Scientist: The target is a DUF3806 domain-containing protein from Burkholderiales, possibly just one domain of it: MKTIADAVLEARALAAQREWQLPTQTTLDEAQRLLDLVSADWPAPDVQAQANGGVALEWEVGAHGWLTLIVLGQATVEHAAVIAGDEYGLTEPFADVLPGWAQELLQRLHQTEANTAPQTSPKTSAKTHKRKPTLQ

The starting nanobody, numbered sequentially along its chain, is: QVQLQESGGGSVQAGGSLRLSCVASGSTSNIDAMDWYRQAPGKQRELVAGIEIDGSPEYGDFVKGRFTISRDNAKNTVYLQMDSLKPEDTAVYYCAALSLGRSGLPFYYWGHGTQVTVSS

This is the structural model for those sequences.
Amino acid sequence: MKTIADAVLEARALAAQREWQLPTQTTLDEAQRLLDLVSADWPAPDVQAQANGGVALEWEVGAHGWLTLIVLGQATVEHAAVIAGDEYGLTEPFADVLPGWAQELLQRLHQTEANTAPQTSPKTSAKTHKRKPTLQ
Amino acid sequence: QVQLQESGGGSVQAGGSLRLSCVASGSTSNIDAMDWYRQAPGKQRELVAGIEIDGSPEYGDFVKGRFTISRDNAKNTVYLQMDSLKPEDTAVYYCAALSLGRSGLPFYYWGHGTQVTVSS
């Protein structure tokens, strides 16, 4: 499993060779804080450096889907995901707690519970924000 | 996500040859390029070779014609043929893949590396 330290070494190589931006210390602090928060309840993510200096935490559960959480030192977390065929993407404020959609998407990605929604059509629509508006 | 698996590392005598392989799996349709990097203890990771999806190769200056990168797009595999190996080629060799996929931003995905040891 790749760590933040591994991602930094990779980013240094890419910065020297491929015009990659190094993560700032603020971004690395956000990444570590995010990693600490998700590690309490979720499997370890794969950590990746991005070209713009961002740090991404990635999970994938077979054909069920994938989730990426991204920090860039701006006190936000951006998420992108495809879970059970649905696309998601949003940016949320981030400080000391896991943002609400990040937590919800981690739950959906790692949950295989089918069913048991109450038989009525209840709540539908978790207020999940989809990355692309549905075209009607 | 893209998973990369290196193989073909090992120990060889100076002047010998090795062929490294790297197989990509997962969401491979958006891979634009694949690279080999190496890292010796106490040194920064450095580019050995890169190859674009169209097969165009690139090499680090130290390669000087000794190594050849190639790819088999049908197998999502990139190869590094290393000839005339020297003790200074001793390093962990990492495969890396550039994807323009899922989040709309380019990501490099990295393998876990394979050890190459060249004895004098």
């Amino acid at each position: 499993m790749k760590t933040i330290a591994d991602a930094v070494l990779e980013a240094r190589a890419l910065a020297a060779q491929r015009e990659w931006q190094l993560p700032t210390q603020t971004t690395l602090d956000e990444a570590q804080r995010l990693l600490d928060l998700v590690s309490a309840d979720w499997p370890a993510p794969d950590v990746q450096a991005q070209a713009n200096g961002g740090v991404a935490l990635e999970w994938e559960v077979g054909a069920h889907g994938w989730l990426t959480l991204i920090v860039l030192g701006q006190a936000t977390v951006e998420h992108a995901a495809v879970i059970a065929g649905d696309e998601y993407g949003l940016t949320e404020p981030f400080a000391d707690v896991l943002p609400g959609w990040a937590q919800e998407l981690l739950q959906r990605l790692h949950q295989t519970e089918a069913n048991t929604a109450p038989q009525t059509s209840p709540k539908t629509s978790a207020k999940t924000h989809k990355r692309k508006p549905t075209l009607q | 996500q893209v998973q990369l698996q290196e193989s073909g590392g090992g120990s060889v005598q100076a002047g010998g040859s090795l062929r490294l392989s790297c197989v990509a799996s997962g969401s491979t349709s958006n891979i634009d390029a694949m690279d080999w990097y190496r890292q010796a203890p106490g040194k920064q990771r450095e580019l050995v070779a890169g190859i674009e999806i169209d097969g165009s190769p690139e090499y680090g200056d130290f390669v000087k014609g000794r190594f050849t990168i190639s790819r088999d797009n049908a197998k999502n595999t990139v190869y590094l043929q290393m000839d005339s190996l020297k003790p200074e080629d001793t390093a962990v060799y990492y495969c890396a893949a550039l994807s323009l996929g899922r989040s709309g931003l380019p990501f490099y995905y990295w393998g876990h590396g394979t050890q190459v040891t060249v004895s004098s």

Every structure and binding effect we discuss is computed, not measured.

What does F107->Y do to the nanobody?

Colleague: It is predicted to bind much worse. F107, in CDR3, lies against the target's strand residues Q50, A56, E58 and T68, and with tyrosine the complex has no reliable placement. The added hydroxyl may be hard to accommodate in this particular setting. The starting design remains the incumbent.

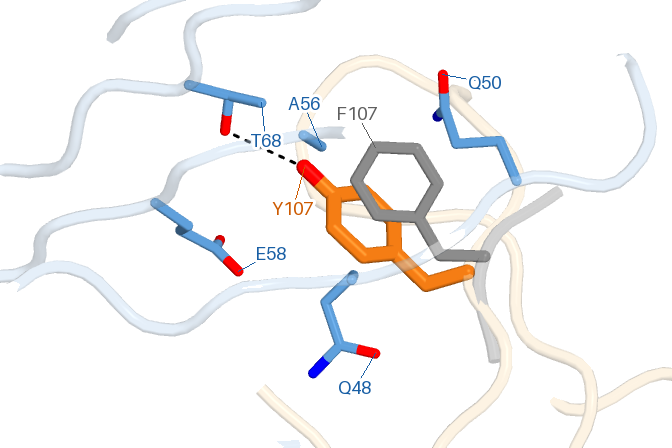
F107->Y beside target Q48, Q50, A56, E58 and T68, with the old side chain gray, the new one orange and the target's residues blue. Here and below, any dashes link polar atoms that lie close in one sampled model; the text goes by what most predictions agree on, which may be fewer bonds.

Scientist: How does R102->W fare?

Colleague: The calculation strongly disfavors it. This CDR3 arginine forms a salt bridge with target E60 and leans on target W66, whereas the mutant finds no dependable pose. Tryptophan offers a large surface but no positive charge, so the lost pairing is a likely cause.

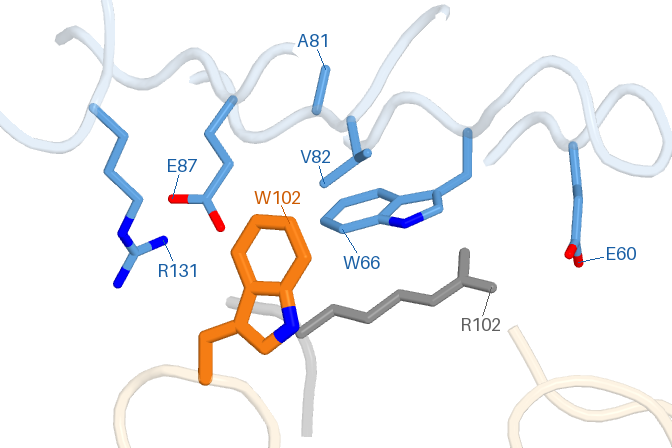
R102->W laid onto the incumbent's pose, near target E60, W66 and E87.

Scientist: And Y108->N?

Colleague: That mutant is a poorer predicted binder. Y108, also in CDR3, rests against the target's L14, in a helix, and W20, in a loop. With asparagine the pose becomes uncertain, presumably because a small polar amide cannot cover that hydrophobic patch.

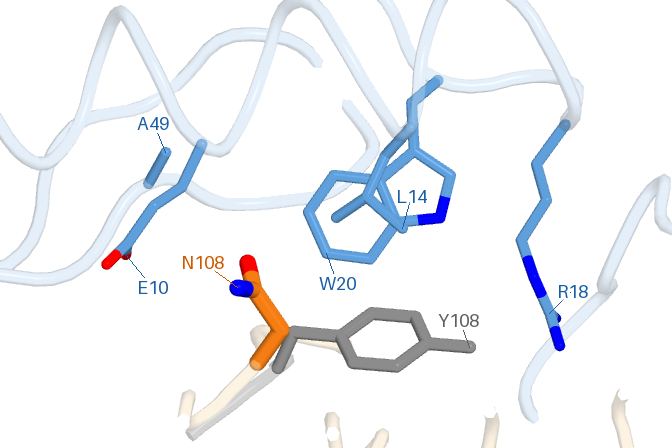
Y108->N with target L14, R18 and W20.

Scientist: What about S103->E + G104->D + Y109->G?

Colleague: Together they are predicted to destabilize the complex severely. In the incumbent's CDR3, S103 makes a backbone hydrogen bond to target R131, G104 has no lasting contact, and Y109 meets target Q48. The mutant adds acids and removes a ring, and no clear pose survives. The blame cannot be assigned to any one edit.

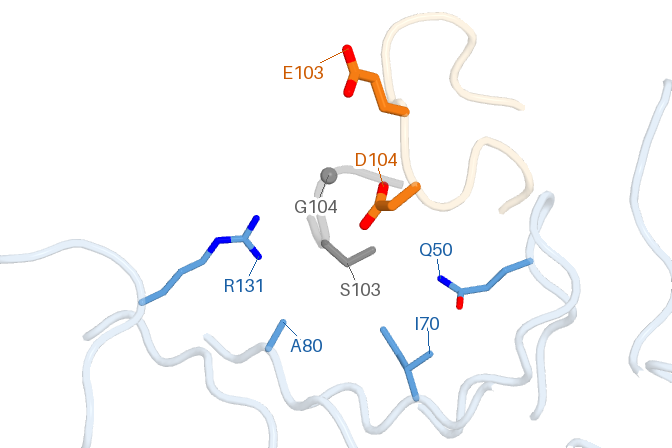
S103->E and G104->D laid onto the incumbent's pose, near target Q50, I70, A80 and R131.

Scientist: What happens with Y109->W alone?

Colleague: It is expected to reduce affinity sharply. Tyrosine's contact with target Q48 gives way to an unresolved pose. Perhaps the bulkier indole fits poorly there or disturbs CDR3, so the incumbent stays.

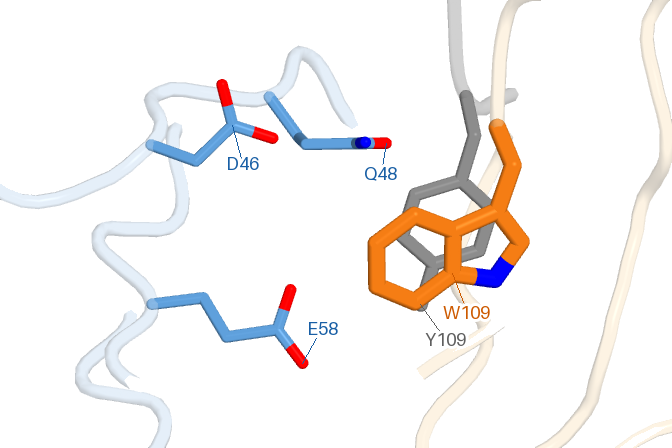
Y109->W beside target D46, Q48 and E58.

Scientist: How about E58->D, in the nanobody's CDR2?

Colleague: This is a better predicted binder and becomes the incumbent. Aspartate keeps the salt bridge that glutamate makes with R18, in a target loop. Meanwhile the binder's framework L47 gains contact with R18 and its L105 with target T68, although Y109 loosens from target Q48. The shorter acid may seat the nanobody more snugly while preserving the charge pair.

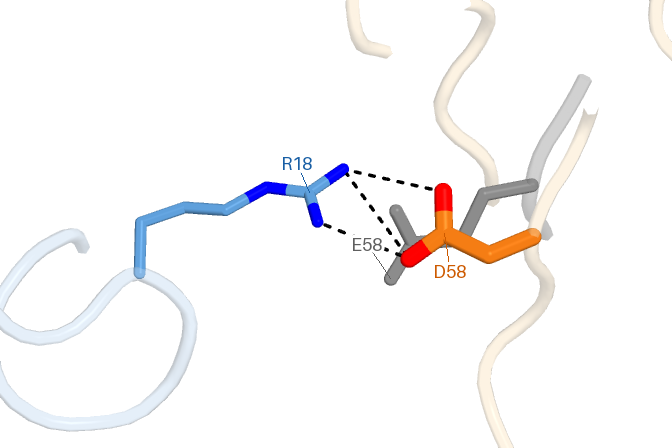
E58->D with target R18.

Scientist: From there, what does D58->E + S103->D + Y109->F give?

Colleague: A mutant predicted to bind far worse, with no trustworthy pose. In the incumbent, D58 pairs with target R18, S103 grazes target W66, and Y109 brushes target Q48 and E58. Glutamate at binder position 58 already supports a pose in the starting design, so the CDR3 edits probably contribute, though they cannot be separated.

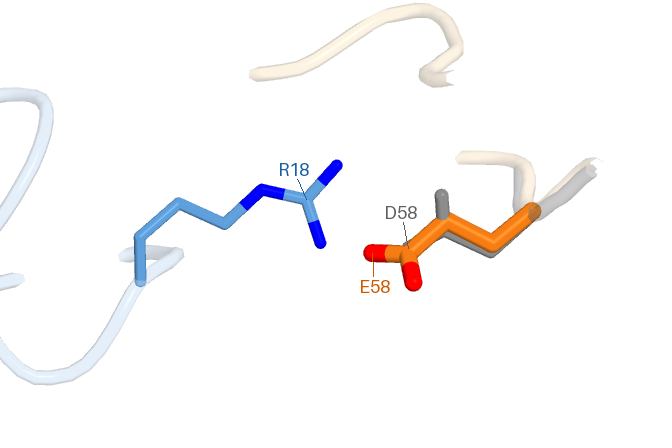
D58->E laid onto the incumbent's pose, beside target R18.

Scientist: What of S103->Y + G104->V + L105->S?

Colleague: They are heavily disfavored by the calculation. Binder S103 and G104 offer little contact, but L105 nestles against the target's strand residues T68 and I70. The mutant cannot be placed with confidence. Losing that hydrophobic side chain, adding bulk or restricting the glycine's backbone could each be responsible.

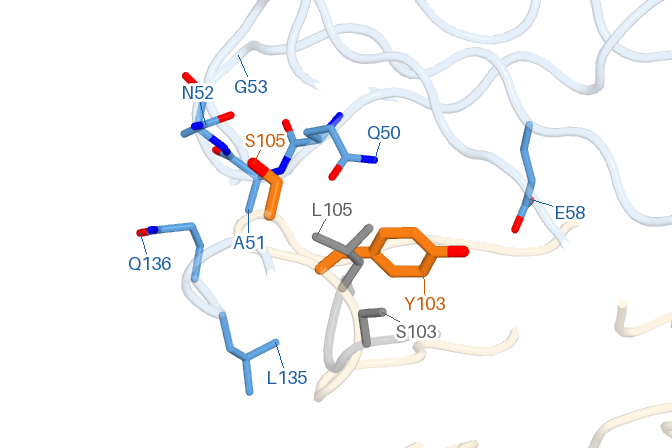
S103->Y and L105->S laid onto the incumbent's pose, near target Q50, N52 and E58.

Scientist: And D35->Q + G104->W + L105->K?

Colleague: That combination is expected to reduce affinity greatly, and its pose is unreliable. It neutralizes D35, the CDR1 acid paired with target R18, and puts a charge where L105 meets target T68 and I70. It also swaps a glycine without steady contacts for the largest side chain. Any of these might do the damage.

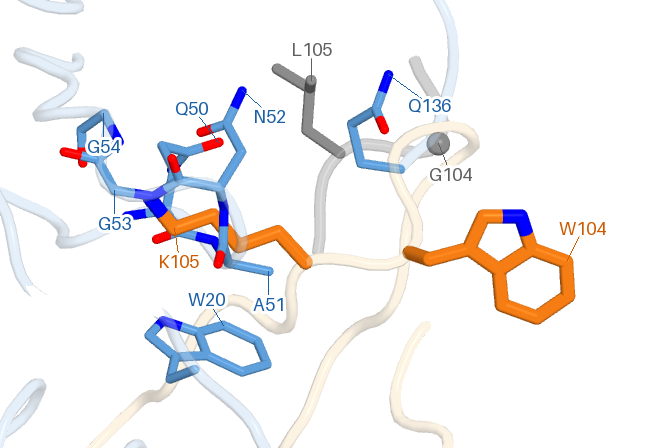
L105->K and G104->W laid onto the incumbent's pose, near target W20, Q50 and N52.

Scientist: What does S103->A do by itself?

Colleague: It is predicted to bind worse. Serine's faint contact with target W66 disappears, while binder R102 loses its packing against target E58 and binder F107 against target Q48. That suggests position 103 influences how its CDR3 neighbors sit in this design. The E58->D mutant remains the incumbent.

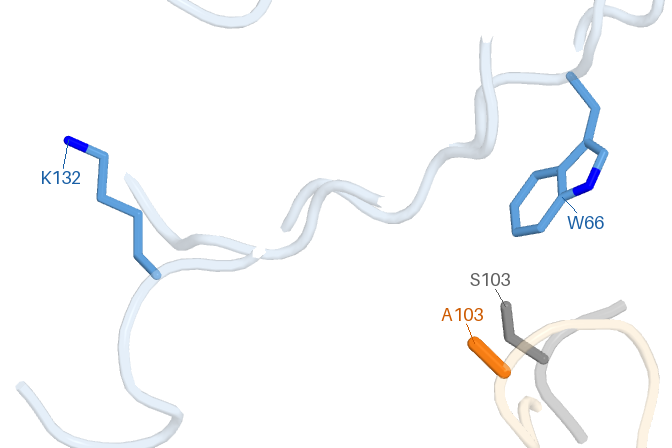
S103->A with target W66 and K132.

Scientist: How does D58->E + Y108->G + Y109->T come out?

Colleague: As a far poorer predicted binder, without a settled pose. It lengthens the acid facing target R18, strips the ring from target L14 and W20, and replaces a tyrosine that skims target Q48 and E58. Losing Y108 is a plausible contributor, given the asparagine result, but is not isolated here.

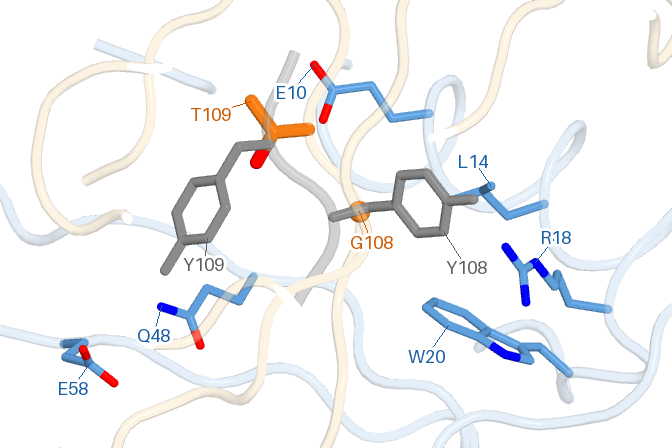
Y108->G and Y109->T with target L14, W20, Q48 and E58.

Scientist: What about G50->Y + R102->K + S103->Y?

Colleague: These are predicted to destabilize the complex greatly, leaving its arrangement uncertain. Binder G50, in CDR2, just reaches target R18, and S103 just reaches target W66, so tyrosines might crowd either spot. R102 now bridges target E58 and E60 and rests on W66. Lysine keeps the charge but lacks the flat, branched guanidinium group. Which change matters most is unclear.

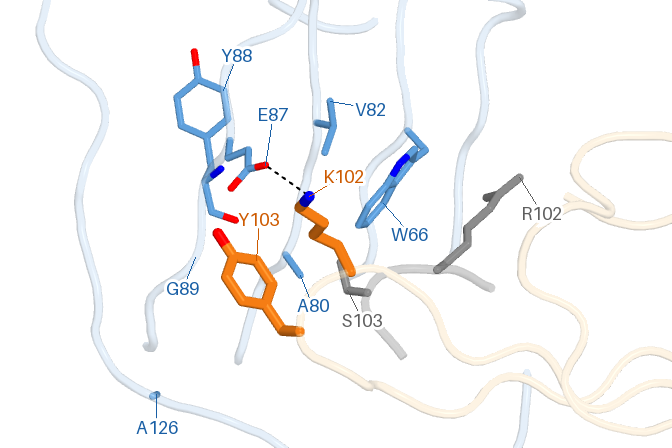
S103->Y and R102->K with target W66, V82, E87 and Y88.

Scientist: And S99->A?

Colleague: The calculation disfavors it. Neither side chain at this CDR3 position holds a contact with the target. Yet binder R102 loses its salt bridge to target E58 and L105 leaves target T68, even as F107 gains target A56. The effect seems indirect, perhaps through loop shape, and the incumbent is unchanged.

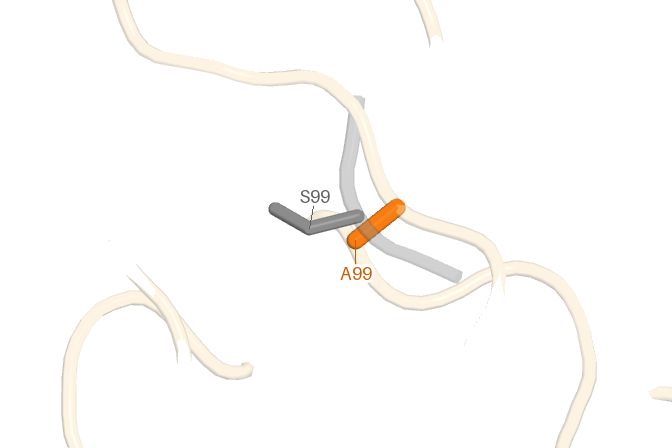
S99->A, with no target residue close enough to draw.

Scientist: What does A33->I + S103->A + F107->Y do?

Colleague: It is expected to enhance affinity, and this mutant becomes the incumbent. In CDR1, I33 reaches target R18, which alanine does not steadily touch. Binder A103 now sits against target W66, and Y107 keeps the ring's contacts with target Q48 and E58 while adding a hydrogen bond to that glutamate. The pose shifts, costing R102 its packing against target E58 and L105 its contact with target T68.

S103->A and F107->Y are each disfavored as single edits in earlier designs, so their value appears to depend on context. The shifted pose may suit them, but I33 is never tested alone and no single edit earns the credit.

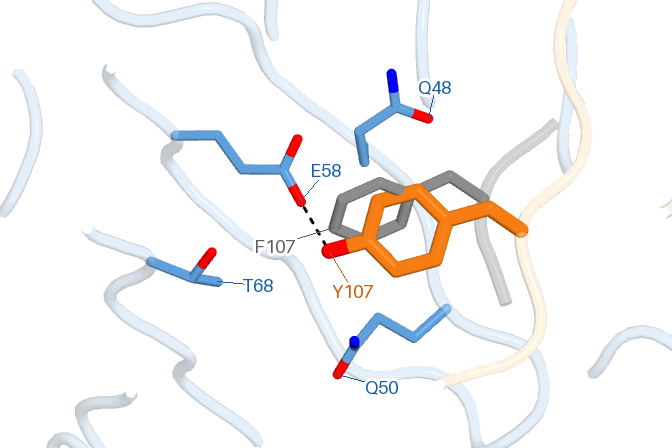
F107->Y with target Q48, Q50, E58 and T68.

Scientist: And E52->K + I53->T + G104->D?

Colleague: This mutant is predicted to bind better and takes over as the incumbent. Binder positions 52 and 53, in CDR2, make no steady target contact before or after. D104 comes just within reach of target K130, where glycine has no partner. A weak charge attraction is conceivable, but the contacts do not really explain the gain.

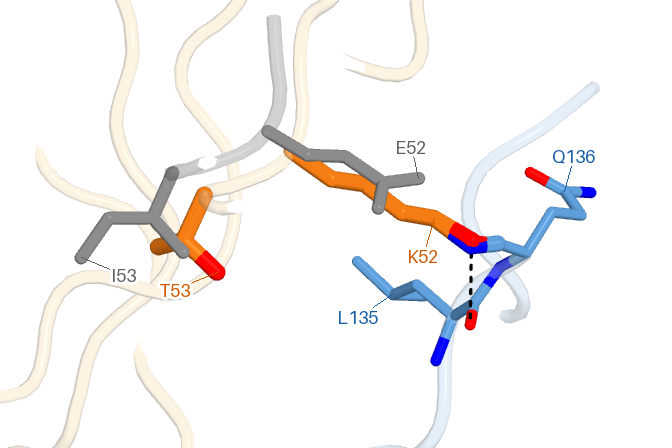
E52->K and I53->T with target L135 and Q136.

Scientist: Which design stands best overall?

Colleague: That one, carrying A33->I + E52->K + I53->T + E58->D + S103->A + G104->D + F107->Y. It is a far better predicted binder than the start, although its modelled interface is only moderately certain. Its sequence is: QVQLQESGGGSVQAGGSLRLSCVASGSTSNIDIMDWYRQAPGKQRELVAGIKTDGSPDYGDFVKGRFTISRDNAKNTVYLQMDSLKPEDTAVYYCAALSLGRADLPYYYWGHGTQVTVSS

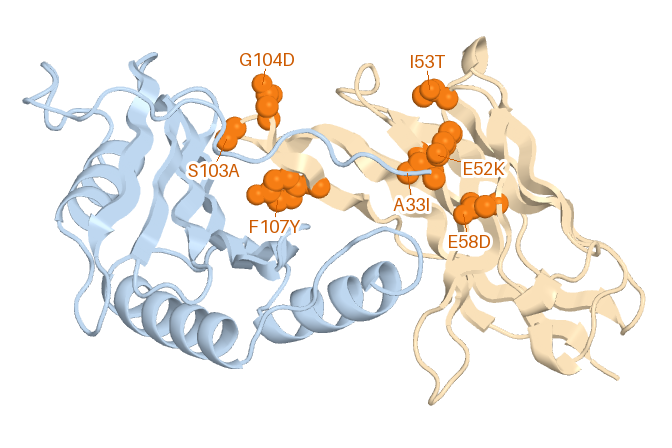
The whole final complex, with the target pale blue, the binder pale orange and side chains that differ from the start as orange spheres.

Scientist: So what does this target want from a binder?

Colleague: The predictions favor surrounding target R18 with acids at binder positions 35 and 58, preferably aspartate at 58, and with hydrophobic side chains such as I33 and L47. Target L14 and W20 suit an aromatic ring at binder position 108, whose tyrosine also hydrogen-bonds to R18, with binder L98 helping to cover W20. From the framework, Y37, R45 and W110 lie along the target's helical E10, A13 and L14, while Q44 bonds to the backbone of target R12.

On the target's strands, the models favor arginine at binder position 102, pairing with E58 and E60 and resting on W66. They also place an aromatic ring at binder position 107 against target Q48 and E58, with tyrosine favored only alongside its accompanying edits.

They argue against tryptophan at binder positions 102 and 109, a small side chain at 108, and alanine at 99. Combinations that put bulky residues at 103 or 104, or polar ones at 105, also fare badly, though the individual culprits are unknown. Even CDR3 positions with little direct contact deserve care, since they seem to govern how their neighbors meet the target.